Student: The target is the molybdopterin synthase sulfur carrier subunit: MSATAASTGQCTVLYFAAASSYTGRESETFPAPVPLAQLLAAVERRHPGIRARVLDSCLVTVNLDYVDVPQPGIDDAGVVIQAADEVAIIPPVSSG

The starting nanobody is: EVQLVESGGGLVQPGRSLTLSCAASGFDVGTHLTGWYRQAPGKQRELVAAILGSSMRYADSVKGRFTISRDNAKNSIYLQMNSLRPEDTALYYCAAAVRLYGSGRKYWGQGTQVTVSS

In silico complex, binder last:
């Protein structure tokens, strides 16, 4: 249940390459605002195993800006993802 | 240095088609997330389409009408816009997420105007 509070909205996660294959989706929406670390945890909850299979080796952009991927237990924030942001999950160039 | 140069904008009638081009230099479009954004008067800039490798993603408002593509030999990306509507009127920007030294940066072109009016 999404609240309609002033800060509540949706961000969009765009899945590319292996991320799209693993999730079976091109994109997915999540509540925002949310720190990137928490967003990636939410992605993992929706798609069990995705951290080891995809996220550990991927690059992430927010609105086409590359961001550091927070490590669990070390970086608690990362950038805060705002409503209407797009977050791209970019696995390395696939084995061709 | 990274540069993005858009072209192909113009005035078209509703229902017609237009192709935008974006020539990139300073990075390889084939290995970087690239795409098109647009900004209509009084609105926030919004993602229209993005491409990485053979994967394309589209805003819901343009799905089925617009197609993003890439030509690696020309280091260029394109936006084929079909069935244009007045609400597609906007300044269209080519954009890229480019990684050059540690953190990457977003780069923009200067934009090309698309105006759809009867």
């Amino acid at each position: 249940m999404s609240a309609t509070a002033a800060s509540t909205g949706q961000c969009t996660v765009l899945y590319f390459a292996a991320a799209s294959s693993y999730t079976g989706r091109e994109s997915e929406t999540f509540p925002a605002p949310v720190p990137l670390a928490q967003l990636l945890a939410a992605v993992e909850r929706r798609h069990p195993g995705i951290r080891a299979r995809v996220l550990d080796s991927c690059l992430v952009t927010v609105n086409l800006d590359y961001v550091d991927v927070p490590q669990p237990g070390i970086d608690d924030a990362g950038v805060v993802i705002q409503a209407a942001d797009e977050v791209a999950i970019i696995p390395p160039v696939s084995s061709g | 240095e990274v540069q993005l140069v858009e072209s192909g904008g113009g005035l078209v009638q509703p229902g017609r088609s237009l192709t935008l081009s974006c020539a990139a230099s300073g990075f390889d479009v084939g290995t970087h997330l690239t795409g098109w954004y647009r900004q209509a008067p009084g609105k926030q800039r919004e993602l229209v389409a993005a491409i990485l490798g053979s994967s394309m993603r589209y805003a819901d408002s343009v799905k089925g009408r617009f197609t993003i593509s890439r030509d690696n030999a020309k280091n260029s990306i394109y936006l084929q816009m079909n069935s244009l509507r007045p609400e597609d009127t906007a300044l269209y920007y080519c954009a890229a997420a480019v990684r050059l030294y540690g953190s990457g940066r977003k780069y923009w072109g200067q934009g090309t105007q698309v105006t759809v009016s009867s």

All structures and binding outcomes discussed here are computed predictions, not measurements.

What does L33W do in the binder's CDR1?

Tutor: L33 rests against the target's F16, L64 and I90. With tryptophan, the design is far less likely to bind, by the model. No reliable complex emerges, perhaps because the double ring is too large for this hydrophobic patch. The start remains the working design.

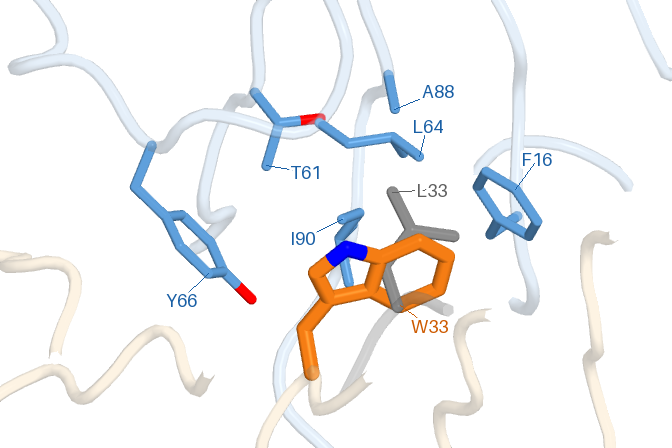
L33W, with the old side chain gray, the new one orange, and target residues including F16, L64 and I90 blue. Throughout, dashed lines are the polar contacts of just the one model drawn; only those that persist from model to model count as bonds in the text.

Student: What about A95S with A97Y, in CDR3?

Tutor: A95 grazes target L64, while A97 meets L64 and Y66 and hydrogen-bonds to Y66 through its backbone. Predicted affinity decreases sharply, and the binder's placement becomes uncertain. Tyrosine may crowd a space suited to alanine, though the serine could contribute.

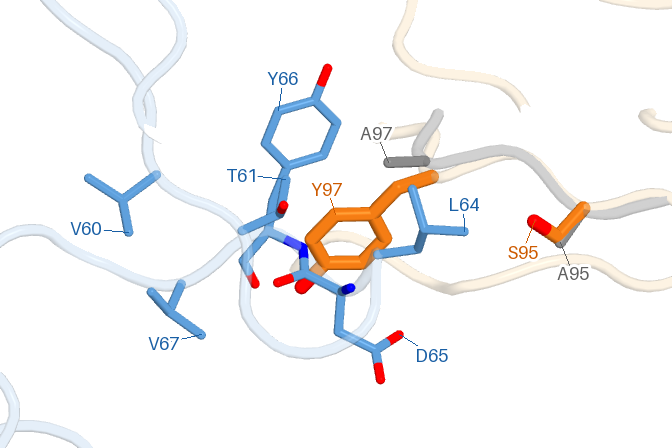
A95S and A97Y, overlaid on the earlier pose near target L64 and Y66.

Student: And L33F with G104D?

Tutor: L33 contacts target F16, L64 and I90, and G104 in CDR3 skims Y66. Predicted affinity is about unchanged, so the working design stays. F33 adds target A88 and D104 leans on Y66; binder W108 gains target L64, while binder R57 loses L14. A single ring seems tolerable at 33, but the extra contacts bring no net benefit.

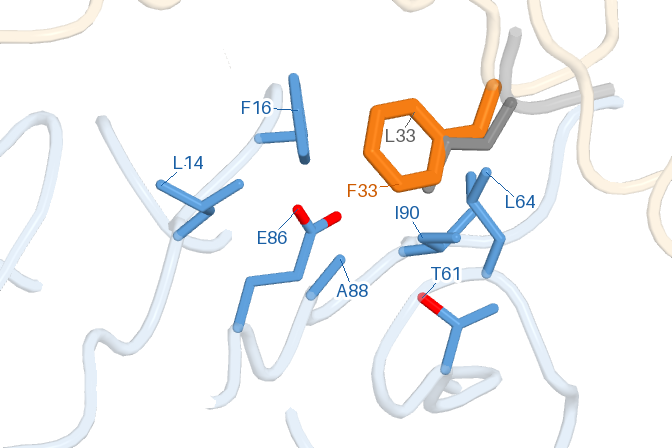
L33F among target F16, L64, A88 and I90.

Student: How does K106A fare in CDR3?

Tutor: K106 touches target L64, forms a salt bridge with D65 and hydrogen-bonds to the N63 backbone. Alanine is predicted to boost binding and enters the working design. A106 still touches L64 and D65 and bonds to D65 through its backbone, although binder A97 loses its bond to Y66. A close backbone approach may matter more here than the charge pair.

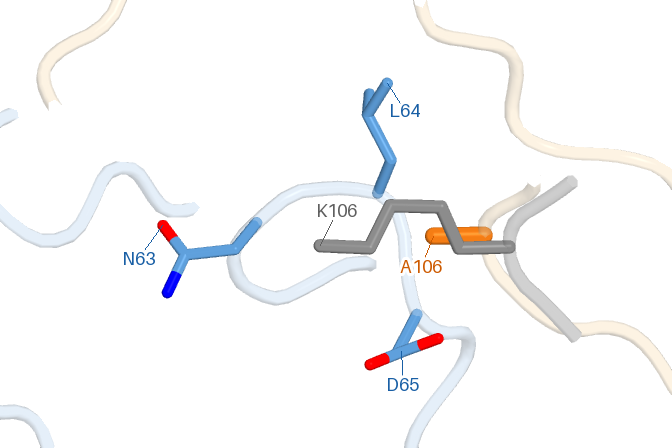
K106A beside target N63, L64 and D65.

Student: What happens with A96P?

Tutor: This CDR3 alanine only brushes target L64. The modelled interaction gets much weaker, with no dependable pose. Proline restricts the backbone and removes an amide hydrogen, so it probably distorts the base of the loop.

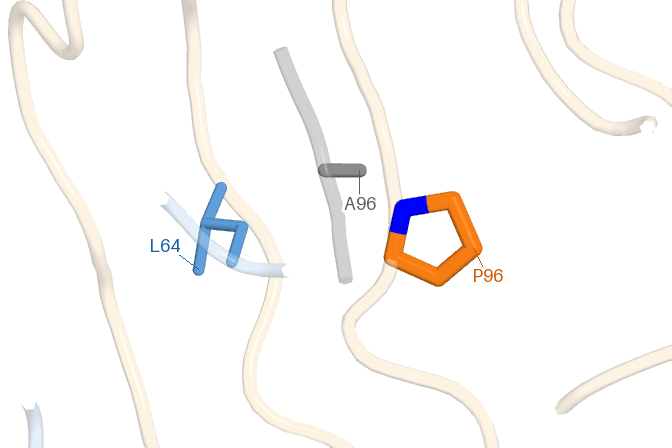
A96P near target L64.

Student: And A106V?

Tutor: A106 lies against target L64 and D65, its backbone bonded to D65. Valine is expected to reduce affinity greatly, and the binder finds no convincing position. Since the longer lysine can be accommodated, branching next to the backbone is a likelier problem than length.

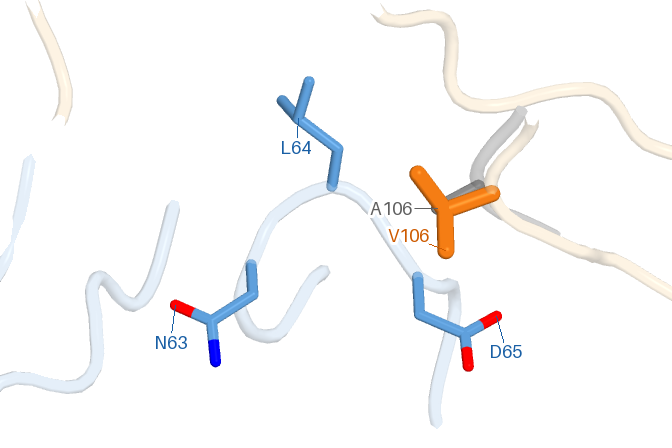
A106V next to target N63, L64 and D65.

Student: What does R57K do in CDR2?

Tutor: R57 touches target F16, forms a salt bridge with E26 and hydrogen-bonds to the backbones of Y15 and E26. Predicted affinity decreases. Lysine lies along target L14, F16 and E26 without those polar links, so keeping the charge apparently cannot substitute for arginine's broad hydrogen-bonding tip.

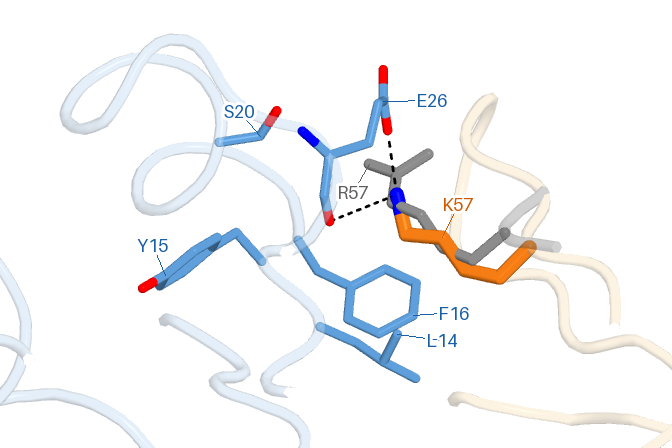
R57K with target L14, Y15, F16 and E26.

Student: What about R99M with A106G?

Tutor: R99 in CDR3 contacts target L59 and Y66, and A106 meets L64 and D65. The pair is predicted to diminish binding. M99 keeps the same partners, while G106 trades side-chain contact for a backbone bond to L64 and retains the one to D65. Either the lost charge or the lost methyl could be responsible.

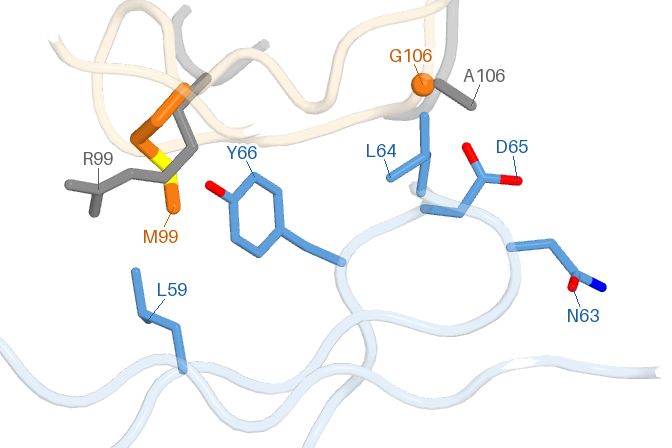
R99M and A106G near target L59, L64, D65 and Y66.

Student: And S55R with G104Y?

Tutor: S55 in CDR2 sits against target F16, and G104 hardly reaches Y66. By the model, this design is much less likely to bind. It has no trustworthy pose to inspect, but both replacements add considerable bulk, and either might obstruct the approach.

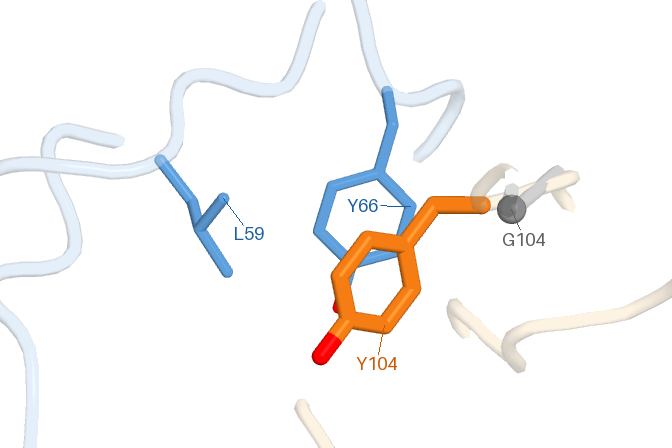
G104Y, superimposed on the earlier pose beside target L59 and Y66.

Student: How about L33S with A106K?

Tutor: L33 covers target F16, L64 and I90, while A106 adjoins L64 and D65. Predicted affinity decreases steeply, leaving no settled complex. Lysine undoes an earlier gain, and serine probably adds to the loss by leaving the hydrophobic patch poorly covered.

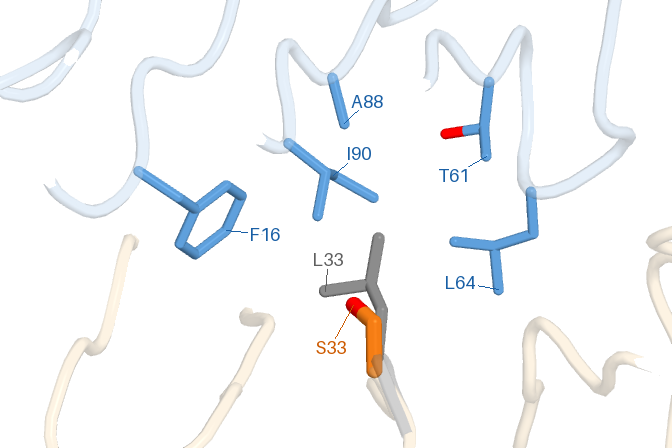
L33S, placed on the earlier pose among target F16, L64 and I90.

Student: What comes of A97W with G104I?

Tutor: A97 nestles against target L64 and Y66, and G104 lightly touches Y66. The modelled interaction gets far weaker, and no clear arrangement appears. This echoes the design containing A97Y and suggests little room at 97, though neither design isolates that position.

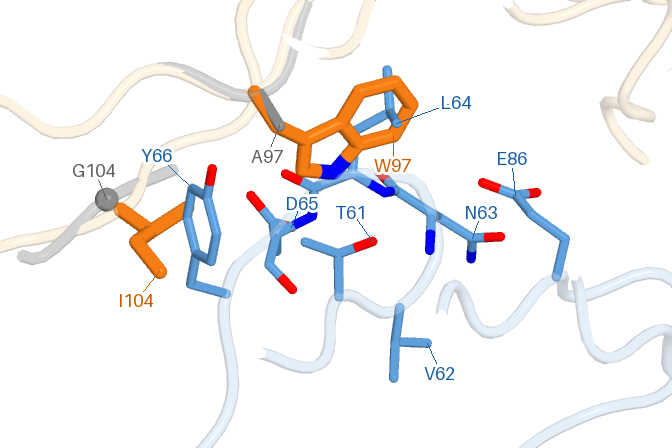
A97W and G104I, overlaid on the earlier pose near target L64, D65 and Y66.

Student: And L52D in CDR2?

Tutor: L52 leans on target F16. Aspartate is expected to reduce affinity. It still touches F16, and binder A97 regains its bond to target Y66, but a carboxylate is probably a poorer neighbour for the aromatic ring than leucine.

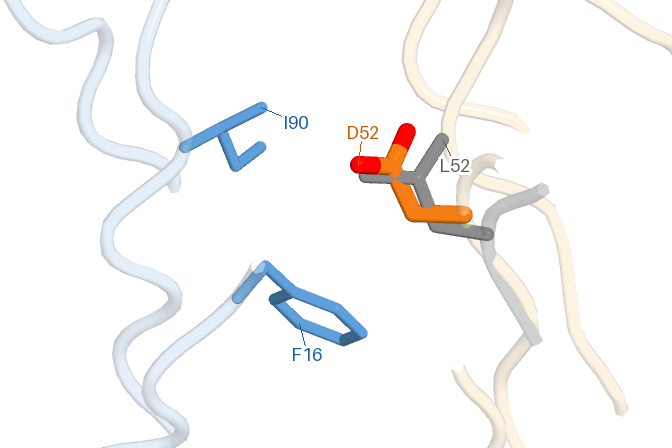
L52D beside target F16 and I90.

Student: What about L52Y with R57I?

Tutor: Both old residues touch target F16, and R57 also makes polar links to Y15 and E26. Predicted affinity increases, and both replacements join the working design. Y52 spans target F16, I90, P91 and V93 and hydrogen-bonds to the P91 backbone, while I57 meets L14, F16 and E26. Binder A50 and W108 gain contacts with target F16 and L64 respectively, and binder S55 bonds to the A17 backbone. Broader nonpolar coverage may outweigh the lost salt bridge, but the credit belongs to the pair.

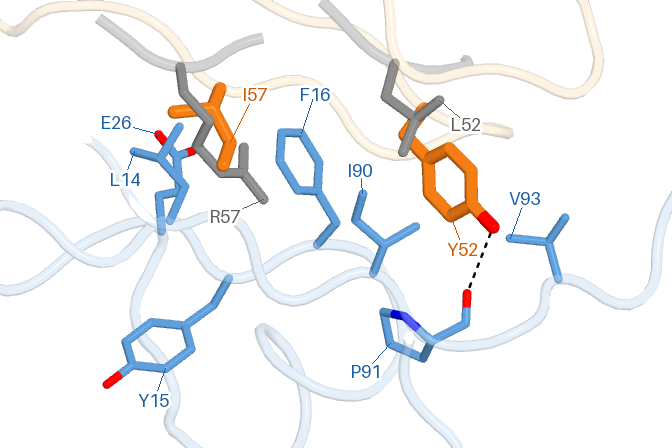
L52Y and R57I with target L14, F16, E26, I90, P91 and V93.

Student: What does Y52Q do?

Tutor: Y52 reaches from target F16 and I90 to P91 and V93. With glutamine, the modelled interaction gets weaker. Only the F16 and I90 contacts survive, suggesting that tyrosine's ring and its bond to P91 are useful.

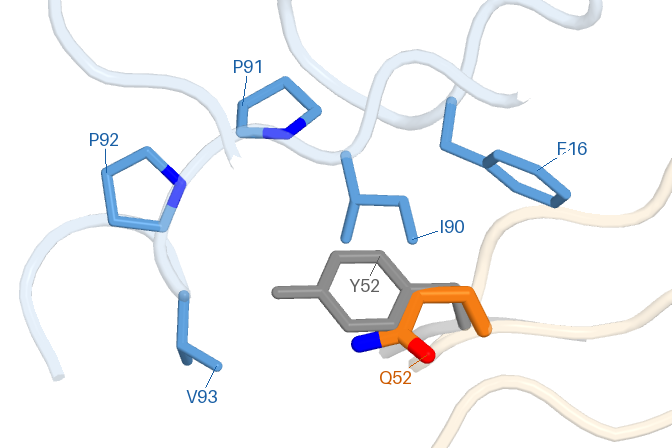
Y52Q near target F16, I90, P91 and V93.

Student: And A50L with Y52D?

Tutor: A50 in CDR2 touches target F16, while Y52 bridges from F16 to the P91 loop. The design is about as likely to bind, by the model, and is not kept. Both new residues contact only F16. The larger leucine might offset the lost tyrosine, but the contacts alone do not explain the tie.

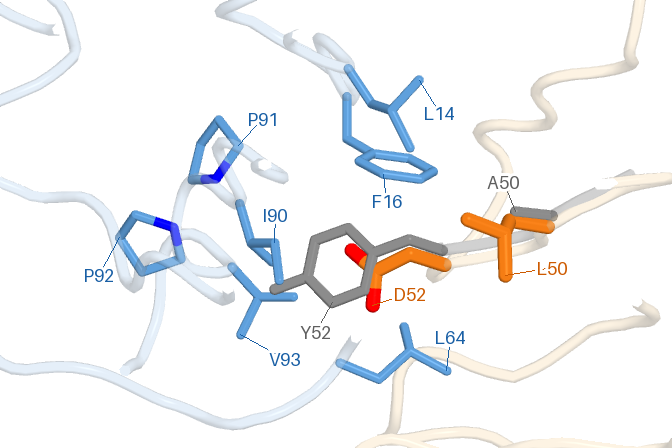
A50L and Y52D among target L14, F16, I90 and P91.

Student: How does L33M with Y52K fare?

Tutor: Both old residues meet target F16 and I90, with L33 also reaching L64 and Y52 reaching P91 and V93. The pair is predicted to diminish binding greatly. M33 keeps its partners and adds target A88, whereas K52 loses P91 and V93. A charge beside nonpolar residues may be costly, as may methionine's flexibility.

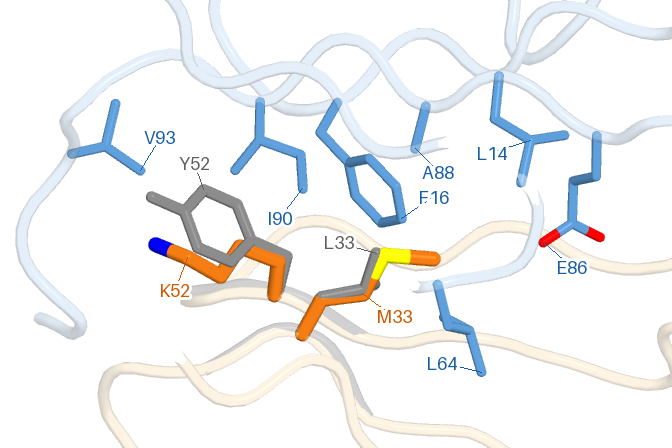
L33M and Y52K with target F16, L64, A88, I90 and V93.

Student: What about G53L with A106G?

Tutor: G53 in CDR2 has no stable contact, while A106 touches target L64 and bonds through its backbone to L64 and D65. The pair is expected to enhance affinity, and both enter the working design. L53 reaches target V93, G106 keeps both bonds, and binder G104 gains a backbone bond to Y66. Because A106G also appears in a poorer design with R99M, glycine is not necessarily helpful alone; the new hydrophobic contact may matter too.

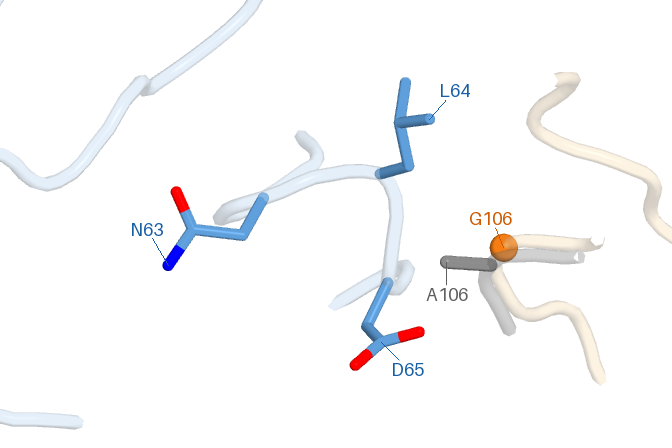
A106G beside target N63, L64 and D65.

Student: And G104M with R105Q, in CDR3?

Tutor: G104 pairs with the backbone of target Y66, and R105 only skims L64, D65 and Y66. Predicted affinity decreases sharply. M104 keeps the bond and adds contact with target Y66 and V67, Q105 stays peripheral, and binder Y37 loses its packing against E86. These changes hardly explain so large a drop, though losing glycine's flexibility or arginine's charge might.

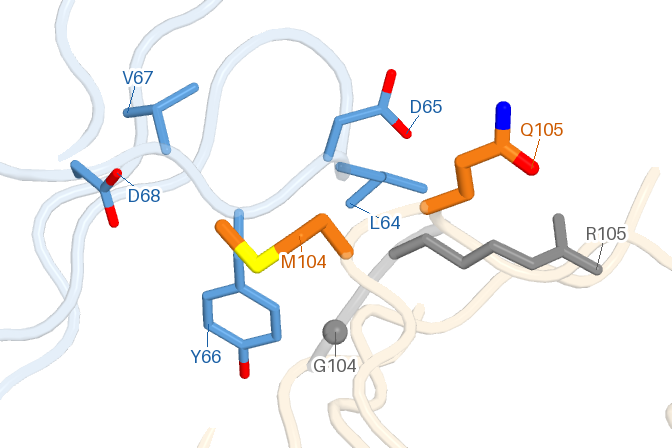
G104M and R105Q near target L64, D65, Y66 and V67.

Student: What happens with S55V and G106N?

Tutor: S55 touches target F16 and bonds to the A17 backbone, while G106 bonds to L64 and D65. The modelled interaction gets much weaker, without a credible pose. Valine lacks serine's hydroxyl, and asparagine may crowd the closely paired backbones; their effects cannot be separated.

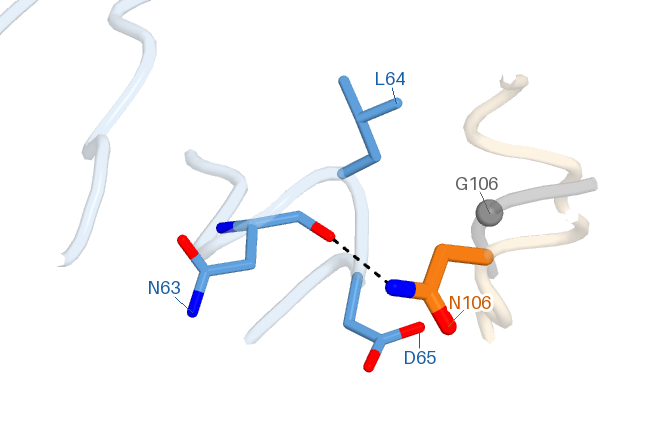
G106N next to target N63, L64 and D65.

Student: Which design comes out best overall?

Tutor: The working design carrying L52Y, G53L, R57I and K106G relative to the start. Its predicted affinity is far higher, and its interface is modelled with confidence.

Its sequence is: EVQLVESGGGLVQPGRSLTLSCAASGFDVGTHLTGWYRQAPGKQRELVAAIYLSSMIYADSVKGRFTISRDNAKNSIYLQMNSLRPEDTALYYCAAAVRLYGSGRGYWGQGTQVTVSS

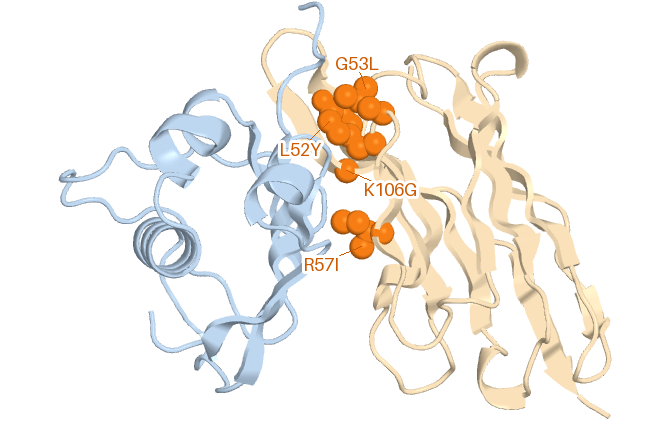
The final complex, with the target pale blue, the binder pale orange, and side chains that differ from the start as orange spheres.

Student: So what does this target want from a binder?

Tutor: The predictions favor nonpolar coverage around target F16 and I90, supplied by binder L33, A50, Y52 and I57. Tyrosine at 52 also bonds to the target's P91 backbone, serine at 55 bonds to A17, and leucine at 53 extends the coverage to V93.

Along the target's L64 to Y66 loop, they favor small residues whose backbones can hydrogen-bond: alanine at 97, glycine at 104, and glycine or alanine at 106. Around these, binder R99 meets target L59 and Y66, and framework Y37 and W108 meet L64, with Y37 also bonding to E86. The salt bridges from 57 and 106 appear dispensable.

They disfavor tryptophan at 33, proline at 96, valine at 106, lysine at 57, and aspartate or glutamine as lone replacements at 52. Large rings at 97 and serine at 33 also look risky, though that evidence comes only from paired replacements.